Shaping a helical minibinder against C-factor

The target was C-factor from leotiomyceta, possibly a single domain of the protein: MPGSTLATKTVLIVGANRGMGLAFAQQYAQRGWVVHGTFRKESRGEAAELLKLDCPTYELDFVDEDSINAASKAFGSQPLDLLINCAAGGNGPDKMEDTTAEELTRNLRVTTVNAVITNISSNAGSISDNDSDGNLSYRVAKAALNMVSVSTARELAPEGIACIALHPGWVKTKMSGFTGHMGPDEAVTRMLKVLDGIGMSKTGRFFHRDGQELAW

The starting design was a 72-residue minibinder: SAERERLPREFEQLLREMKAFKERRGLPIPGSFDPPRLLEDMRQSKDLDELRRAVAILRAALEKMEAIAARN

Predicted structure:
């Protein structure tokens, strides 16, 4: 993109082993970013494509505080420009992982002004516009993610770190049973354009993959 | 059952607490903040496990939001 002479940018993608997370990892790698990816321990068998990128990877599960601390310690003080939380939405009774991305972010403490945290959410999580798409616990989990995203944006604003929620649309993934309108690669391509324009002026907001601001 | 009647009421109380939290902290409130669709779905659900999960998730989210704010 810009011919800035250009500090190499770094992205950490939580849930990078398949679907949109893998597409993010592949596309940012193609852009020359330094890519780091995570997957849950039980998902190692689905991580082959991520591992082919020859990028640093971490086993991370947001319900396992030790795994969060270990990943944070292993990442250390490296610069981080973008954190993308693609962790699967919580459909289980103990699914808090969507709401603990804030803890990982705090532990990673970025050194780069205008760093961005992006939580992959869903319009199903809009409290003000919630309808009957998806099951009830999924809708509540995504609403919770949206609320934590706003709280995180408020907390990190003094540090110059933006935090947004991003709706990828109805995408053909394992979560959707491969019934969506669009493949993960195209959805991610569109979301990269949105992310290119995100900074502090847009912190605490909720966007569609095509750039429109959505109601919370 | 008593639990099926109680869980939607608990969910509604958590939503009220969340709204009050957002107002106290000056967090952005969406242009149209209207949870009645979620409440109606909670009241009409016959899936007790879904009701339990929904309440647990919302409670944990409110607790996380409060923890985030308490660091200030």

The site was largely helical. At its centre, target residues L136 to E159 presented a nonpolar strip (V140, A141, A144, M147, V148, V150), with S137 and R139 at one end and R154 and E155 at the other. E102, R106 and R109 formed a charged flank. The binder met this surface with three helices and their adjoining loops. Below, residues numbered up to 72 belong to the binder and all higher numbers to the target.

All structures and binding effects described here were computed, and none was measured. Each variant made one change to the baseline, meaning the best design up to that point, and was compared with it.

The first variant, D34E, left predicted affinity about the same. D34, in the loop before helix 2, had no consistent partner, and the longer glutamate only grazed target S128. A backbone hydrogen bond appeared between P30 and target W216, and M65 reached S151, but with no net benefit the starting design remained the baseline.

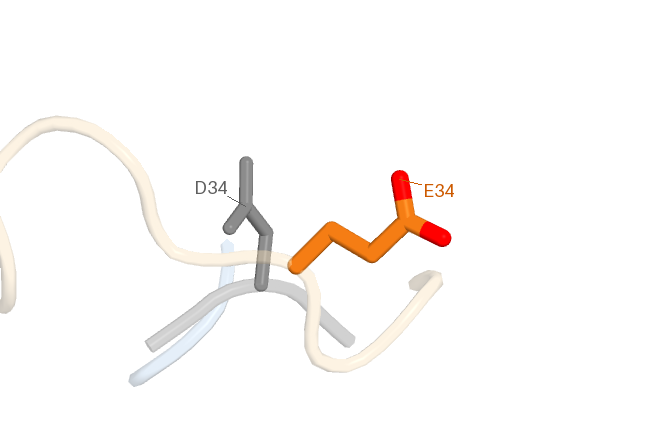
D34E, with no target residue near enough to draw; close-ups show the old side chain in gray, the new one in orange and target residues in blue. These views use one predicted model apiece and draw its polar contacts as dashes; the text counts only contacts that most of the models share.

M65F, in helix 3, was computed to be unfavorable. Phenylalanine lay against the same target residues as methionine, M147 and V148, but nearby A61 lost contact with A144. A rigid ring probably could not settle into this surface as a flexible chain could.

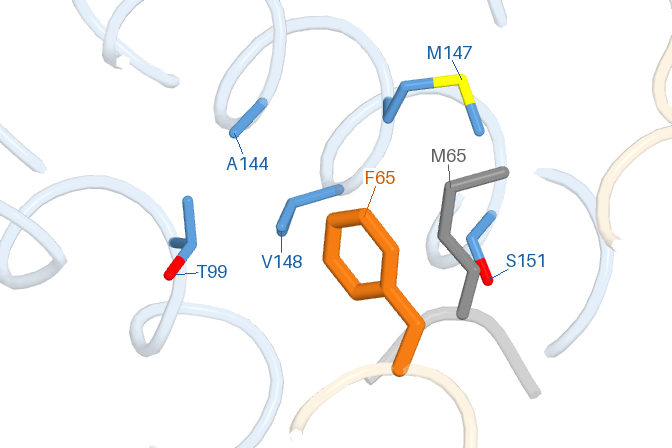
M65F among target A144, M147, V148 and S151.

With L38Q in helix 2, the modelled interface deteriorated. Leucine had rested against target N130, whereas glutamine only brushed A143, and neighboring R37 lost its contact with D131. The polar amide apparently offered nothing to replace the fit of a compact nonpolar side chain.

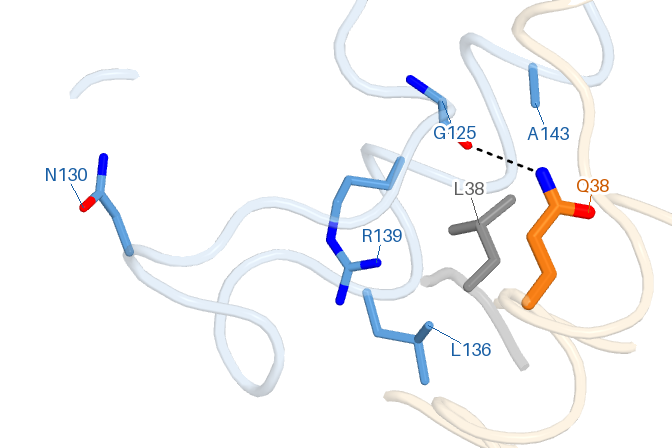
L38Q with target N130, L136, R139 and A143.

At the same position, L38W was far less likely to bind, by the model. The complex could not be placed reliably, so there were no new contacts to interpret. Tryptophan was plausibly too large for the space leucine occupied beside target N130.

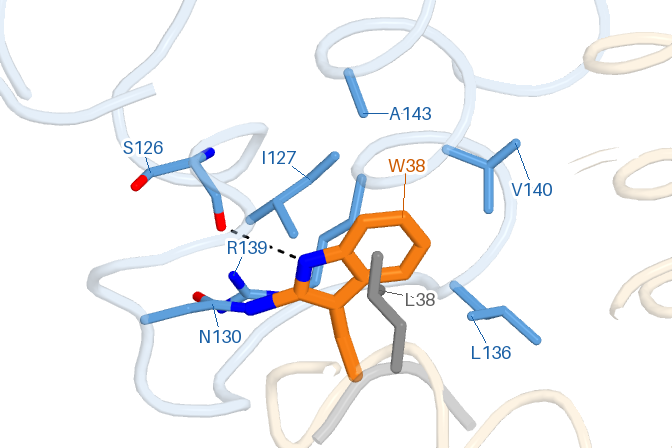
L38W with target I127, N130, R139, V140 and A143.

F11W, in helix 1, lowered predicted affinity. Both rings contacted target V140, so the contacts alone did not explain the decline. The larger indole gained no new partner and may have been harder to accommodate.

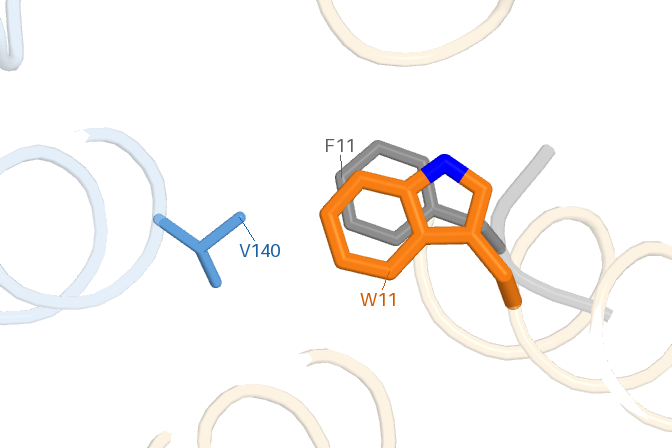
F11W beside target V140.

D41E, in helix 2, was computed to be roughly neutral and was not kept. Glutamate preserved the salt bridge that aspartate made to target R139. Elsewhere, gains and losses seemed to cancel: F33 traded target I127 for A143 and A54 gained L136, while L27 lost V150 and R37 lost D131.

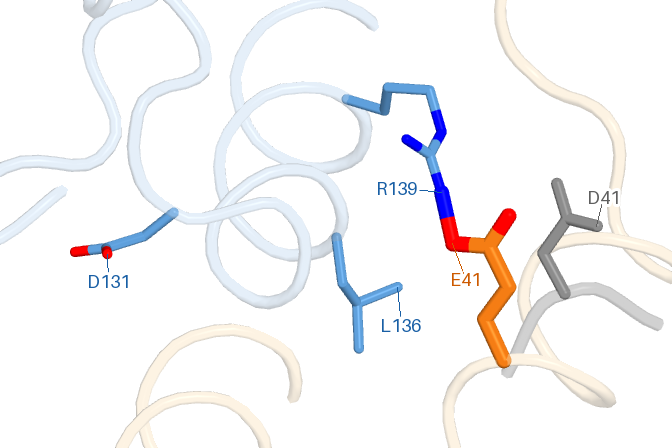
D41E with target D131, L136 and R139.

L51F, in helix 3, was expected to hurt binding. Leucine had only skimmed target L136, and phenylalanine found no lasting partner. So marginal a contact explained little; a large nonpolar ring may simply have been ill suited to a position outside the interface.

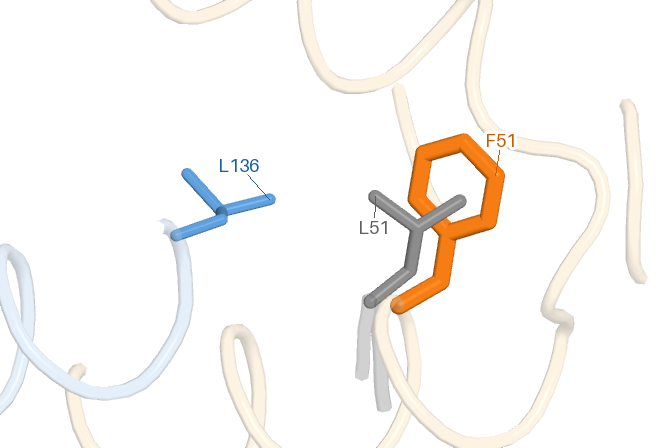
L51F near target L136.

With M65Y, predicted affinity was much lower. Methionine had fitted against target M147 and V148, but with tyrosine no trustworthy binding arrangement emerged. Together with M65F, this suggested little room for a ring here, and still less for one carrying a hydroxyl into nonpolar surroundings.

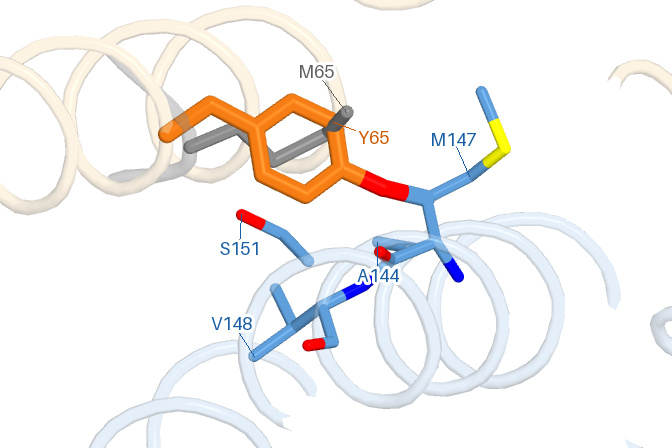
M65Y with target A144, M147, V148 and S151.

E50Y, in helix 3, was computed to be strongly unfavorable. Glutamate had lain against target L136 and hydrogen-bonded to both the backbone and side chain of S137. The tyrosine variant had no dependable placement, probably because the bulky ring could neither reproduce those bonds nor fit where they had formed.

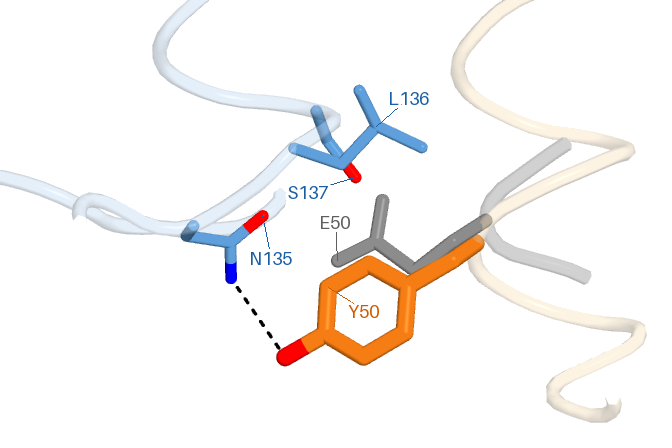
E50Y with target N135, L136 and S137.

D41N made the design less likely to bind, by the model. Asparagine is nearly the same shape as aspartate but uncharged, and the salt bridge to target R139 gave way to faint contact with R139 and L136. A54 gained contact with L136 without making up the loss. Since glutamate had been tolerated, charge seemed to matter more than length.

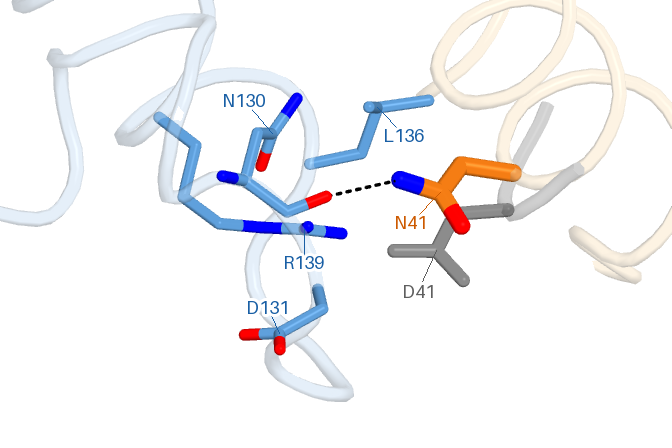
D41N with target N130, D131, L136 and R139.

L51E raised predicted affinity and became the baseline. The glutamate gave up leucine's faint contact with target L136 and made none of its own. The gains lay elsewhere: A54 met L136, M65 reached S151 and R71 formed a salt bridge with E103, although R37 lost D131. Phenylalanine had also lacked a partner here but fared worse, so this position probably preferred a charged, solvent-friendly side chain, with an indirect effect on how the helix sat.

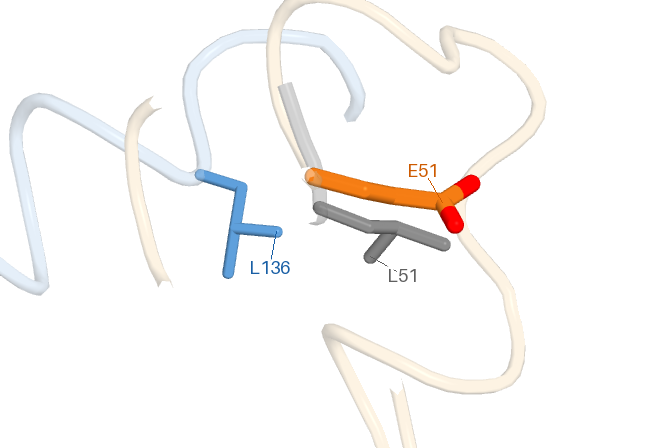
L51E near target L136.

A54R, one turn further along helix 3, was expected to hurt binding severely. Alanine had been tucked against target L136 and V140, and with arginine the model found no convincing complex. A long, charged side chain most likely had nowhere to go in that close, nonpolar contact.

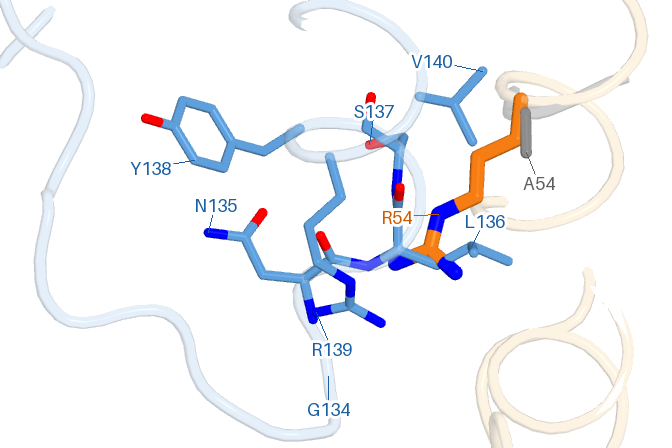
A54R laid onto the earlier design's pose, with target L136, S137, R139 and V140 among the residues drawn.

The modelled interface deteriorated with E50L. Leucine cannot hydrogen-bond through its side chain, and it sat only loosely beside target L136 and S137. D41 moved against R139, but I57 lost S137, and the binder's tail lost its R71 salt bridge to E103 and its N72 hydrogen bond to R106. Both replacements of E50 thus pointed to the value of its bonds to S137.

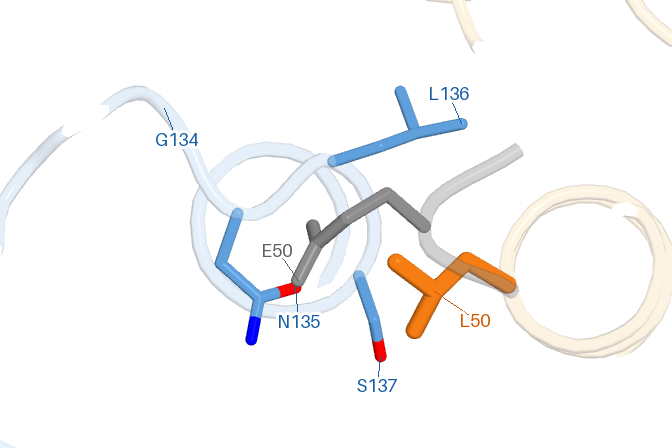
E50L with target N135, L136 and S137.

A61M, in helix 3, gave lower predicted affinity. Methionine kept alanine's contact with target A144 and added V148, yet the tail again lost its links to E103 and R106. The extra bulk may have propped the helix away from the target, so that a new contact did not mean a better fit.

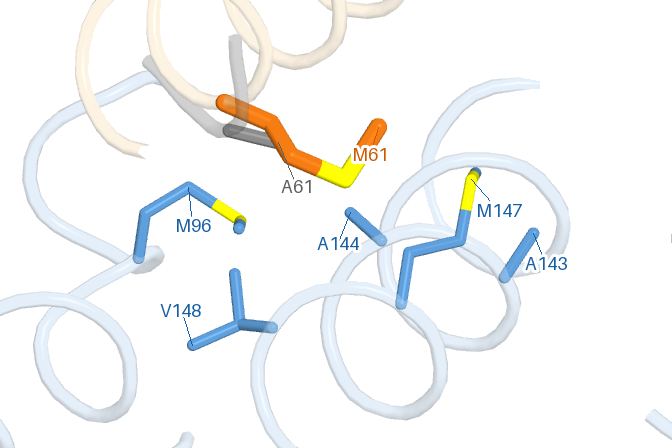
A61M among target M96, A144, M147 and V148.

K22M, in helix 1, was computed to be favorable and was carried forward alongside L51E. In the baseline, lysine made only glancing contact with target M147, whereas methionine nestled against both M147 and V150. It presumably supplied similar reach without bringing a charge to a nonpolar patch. K64 also gained V148, while M42 lost L136 and R71 came near the like-charged R109. The tail's links to E103 and R106 disappeared here too, so they were evidently dispensable.

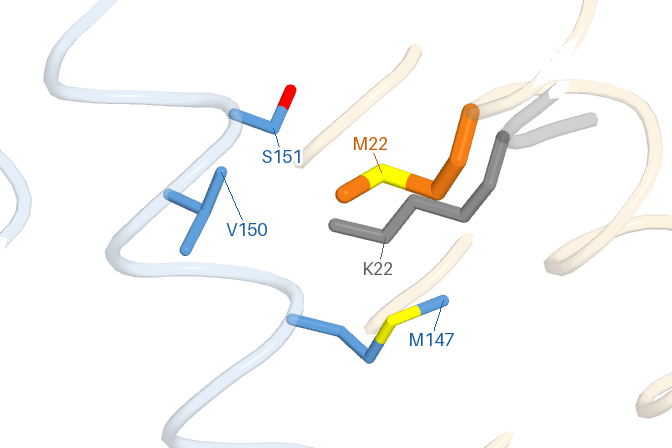
K22M with target M147, V150 and S151.

S45N, in the loop before helix 3, made no appreciable difference to predicted affinity. Asparagine made fuller contact with target L136 than serine had, and I68 touched E102. A polar amide against a leucine probably earned little, and the baseline stayed as it was.

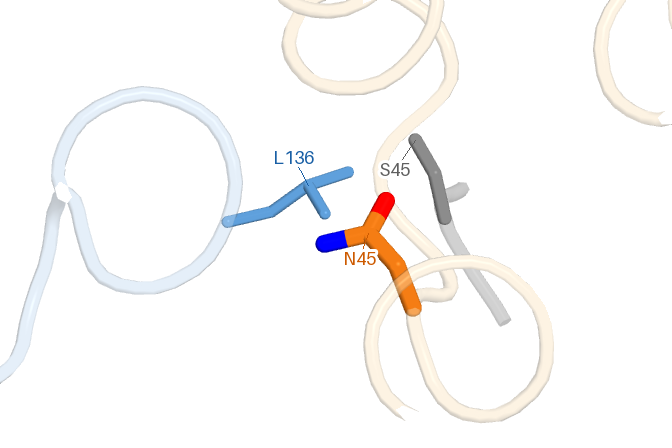
S45N beside target L136.

A60T, in helix 3, was expected neither to help nor to hurt, and was set aside. Alanine had been just within reach of target M96 and T99, and threonine leaned more firmly on T99. That small peripheral gain may have been offset by threonine's weaker preference for helices.

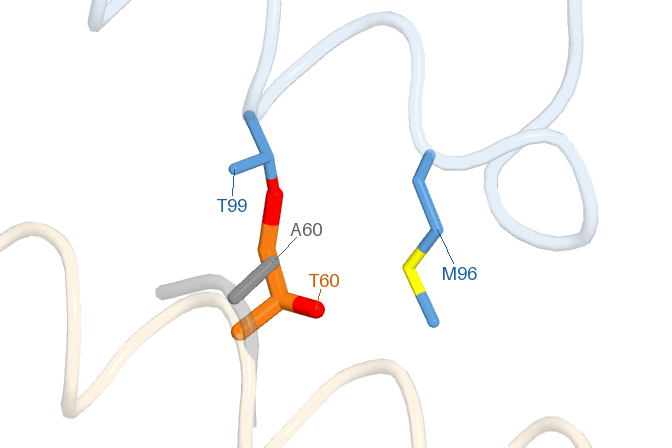
A60T with target M96 and T99.

With L27I, in the loop after helix 1, the modelled interface improved, and the change was kept. Leucine had contacted target S151 and R154; isoleucine retained both and added V150. Around it, M22 reached S151, R25 formed a salt bridge with E155, and G26 took over from R25 the backbone hydrogen bond to R154. P28 lost V150 and S32 lost A143. Branching closer to the backbone seems to have reseated the loop more snugly on the target helix.

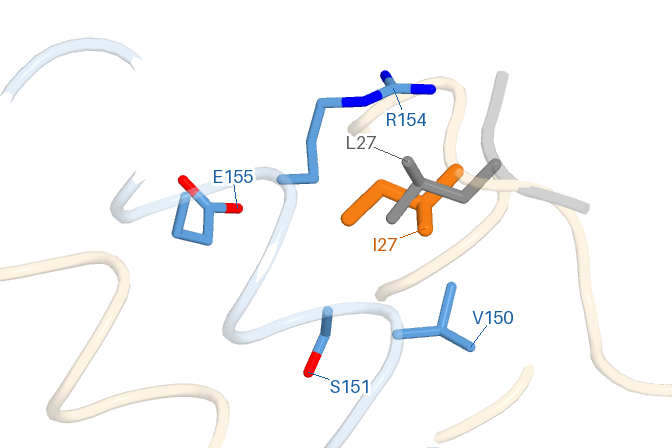
L27I with target V150, S151, R154 and E155.

That variant was the best of the run, combining L51E, K22M and L27I. Its complex was predicted with confidence, and by the model it was far more likely to bind than the starting design.

The final sequence was: SAERERLPREFEQLLREMKAFMERRGIPIPGSFDPPRLLEDMRQSKDLDEERRAVAILRAALEKMEAIAARN

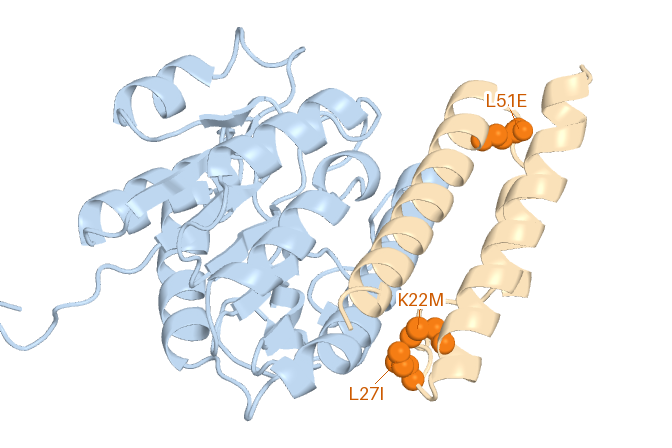
The whole final complex, with the target in pale blue, the binder in pale orange and the side chains that differ from the start as orange spheres.

For this target, the predictions favored close nonpolar coverage of the central helix. In the final design, binder F11, A54, I57 and L58 surrounded target V140, while M18, M22, I27, P30, F33 and M65 covered the patch formed by M147, V148, V150 and S151. The preferred side chains were flexible methionines at 22 and 65, isoleucine at 27, and small alanines at 54 and 61. Leucine at 38 and phenylalanine at 11 outperformed the replacements tried.

At the ends of that strip, the predictions favored specific polar partners: glutamate at 50 to hydrogen-bond with target S137, and either acidic residue at 41 to pair with R139. At the far end, binder R25 and G26 engaged E155 and R154, though neither was varied. Position 51, off the interface, did best with glutamate.

The changes to avoid, by the model, were aromatic rings at 38, 50, 51 and 65, extra bulk at 11, 54 and 61, and removal of the acidic groups at 41 and 50. Small added contacts at 34, 45 and 60 brought no predicted gain.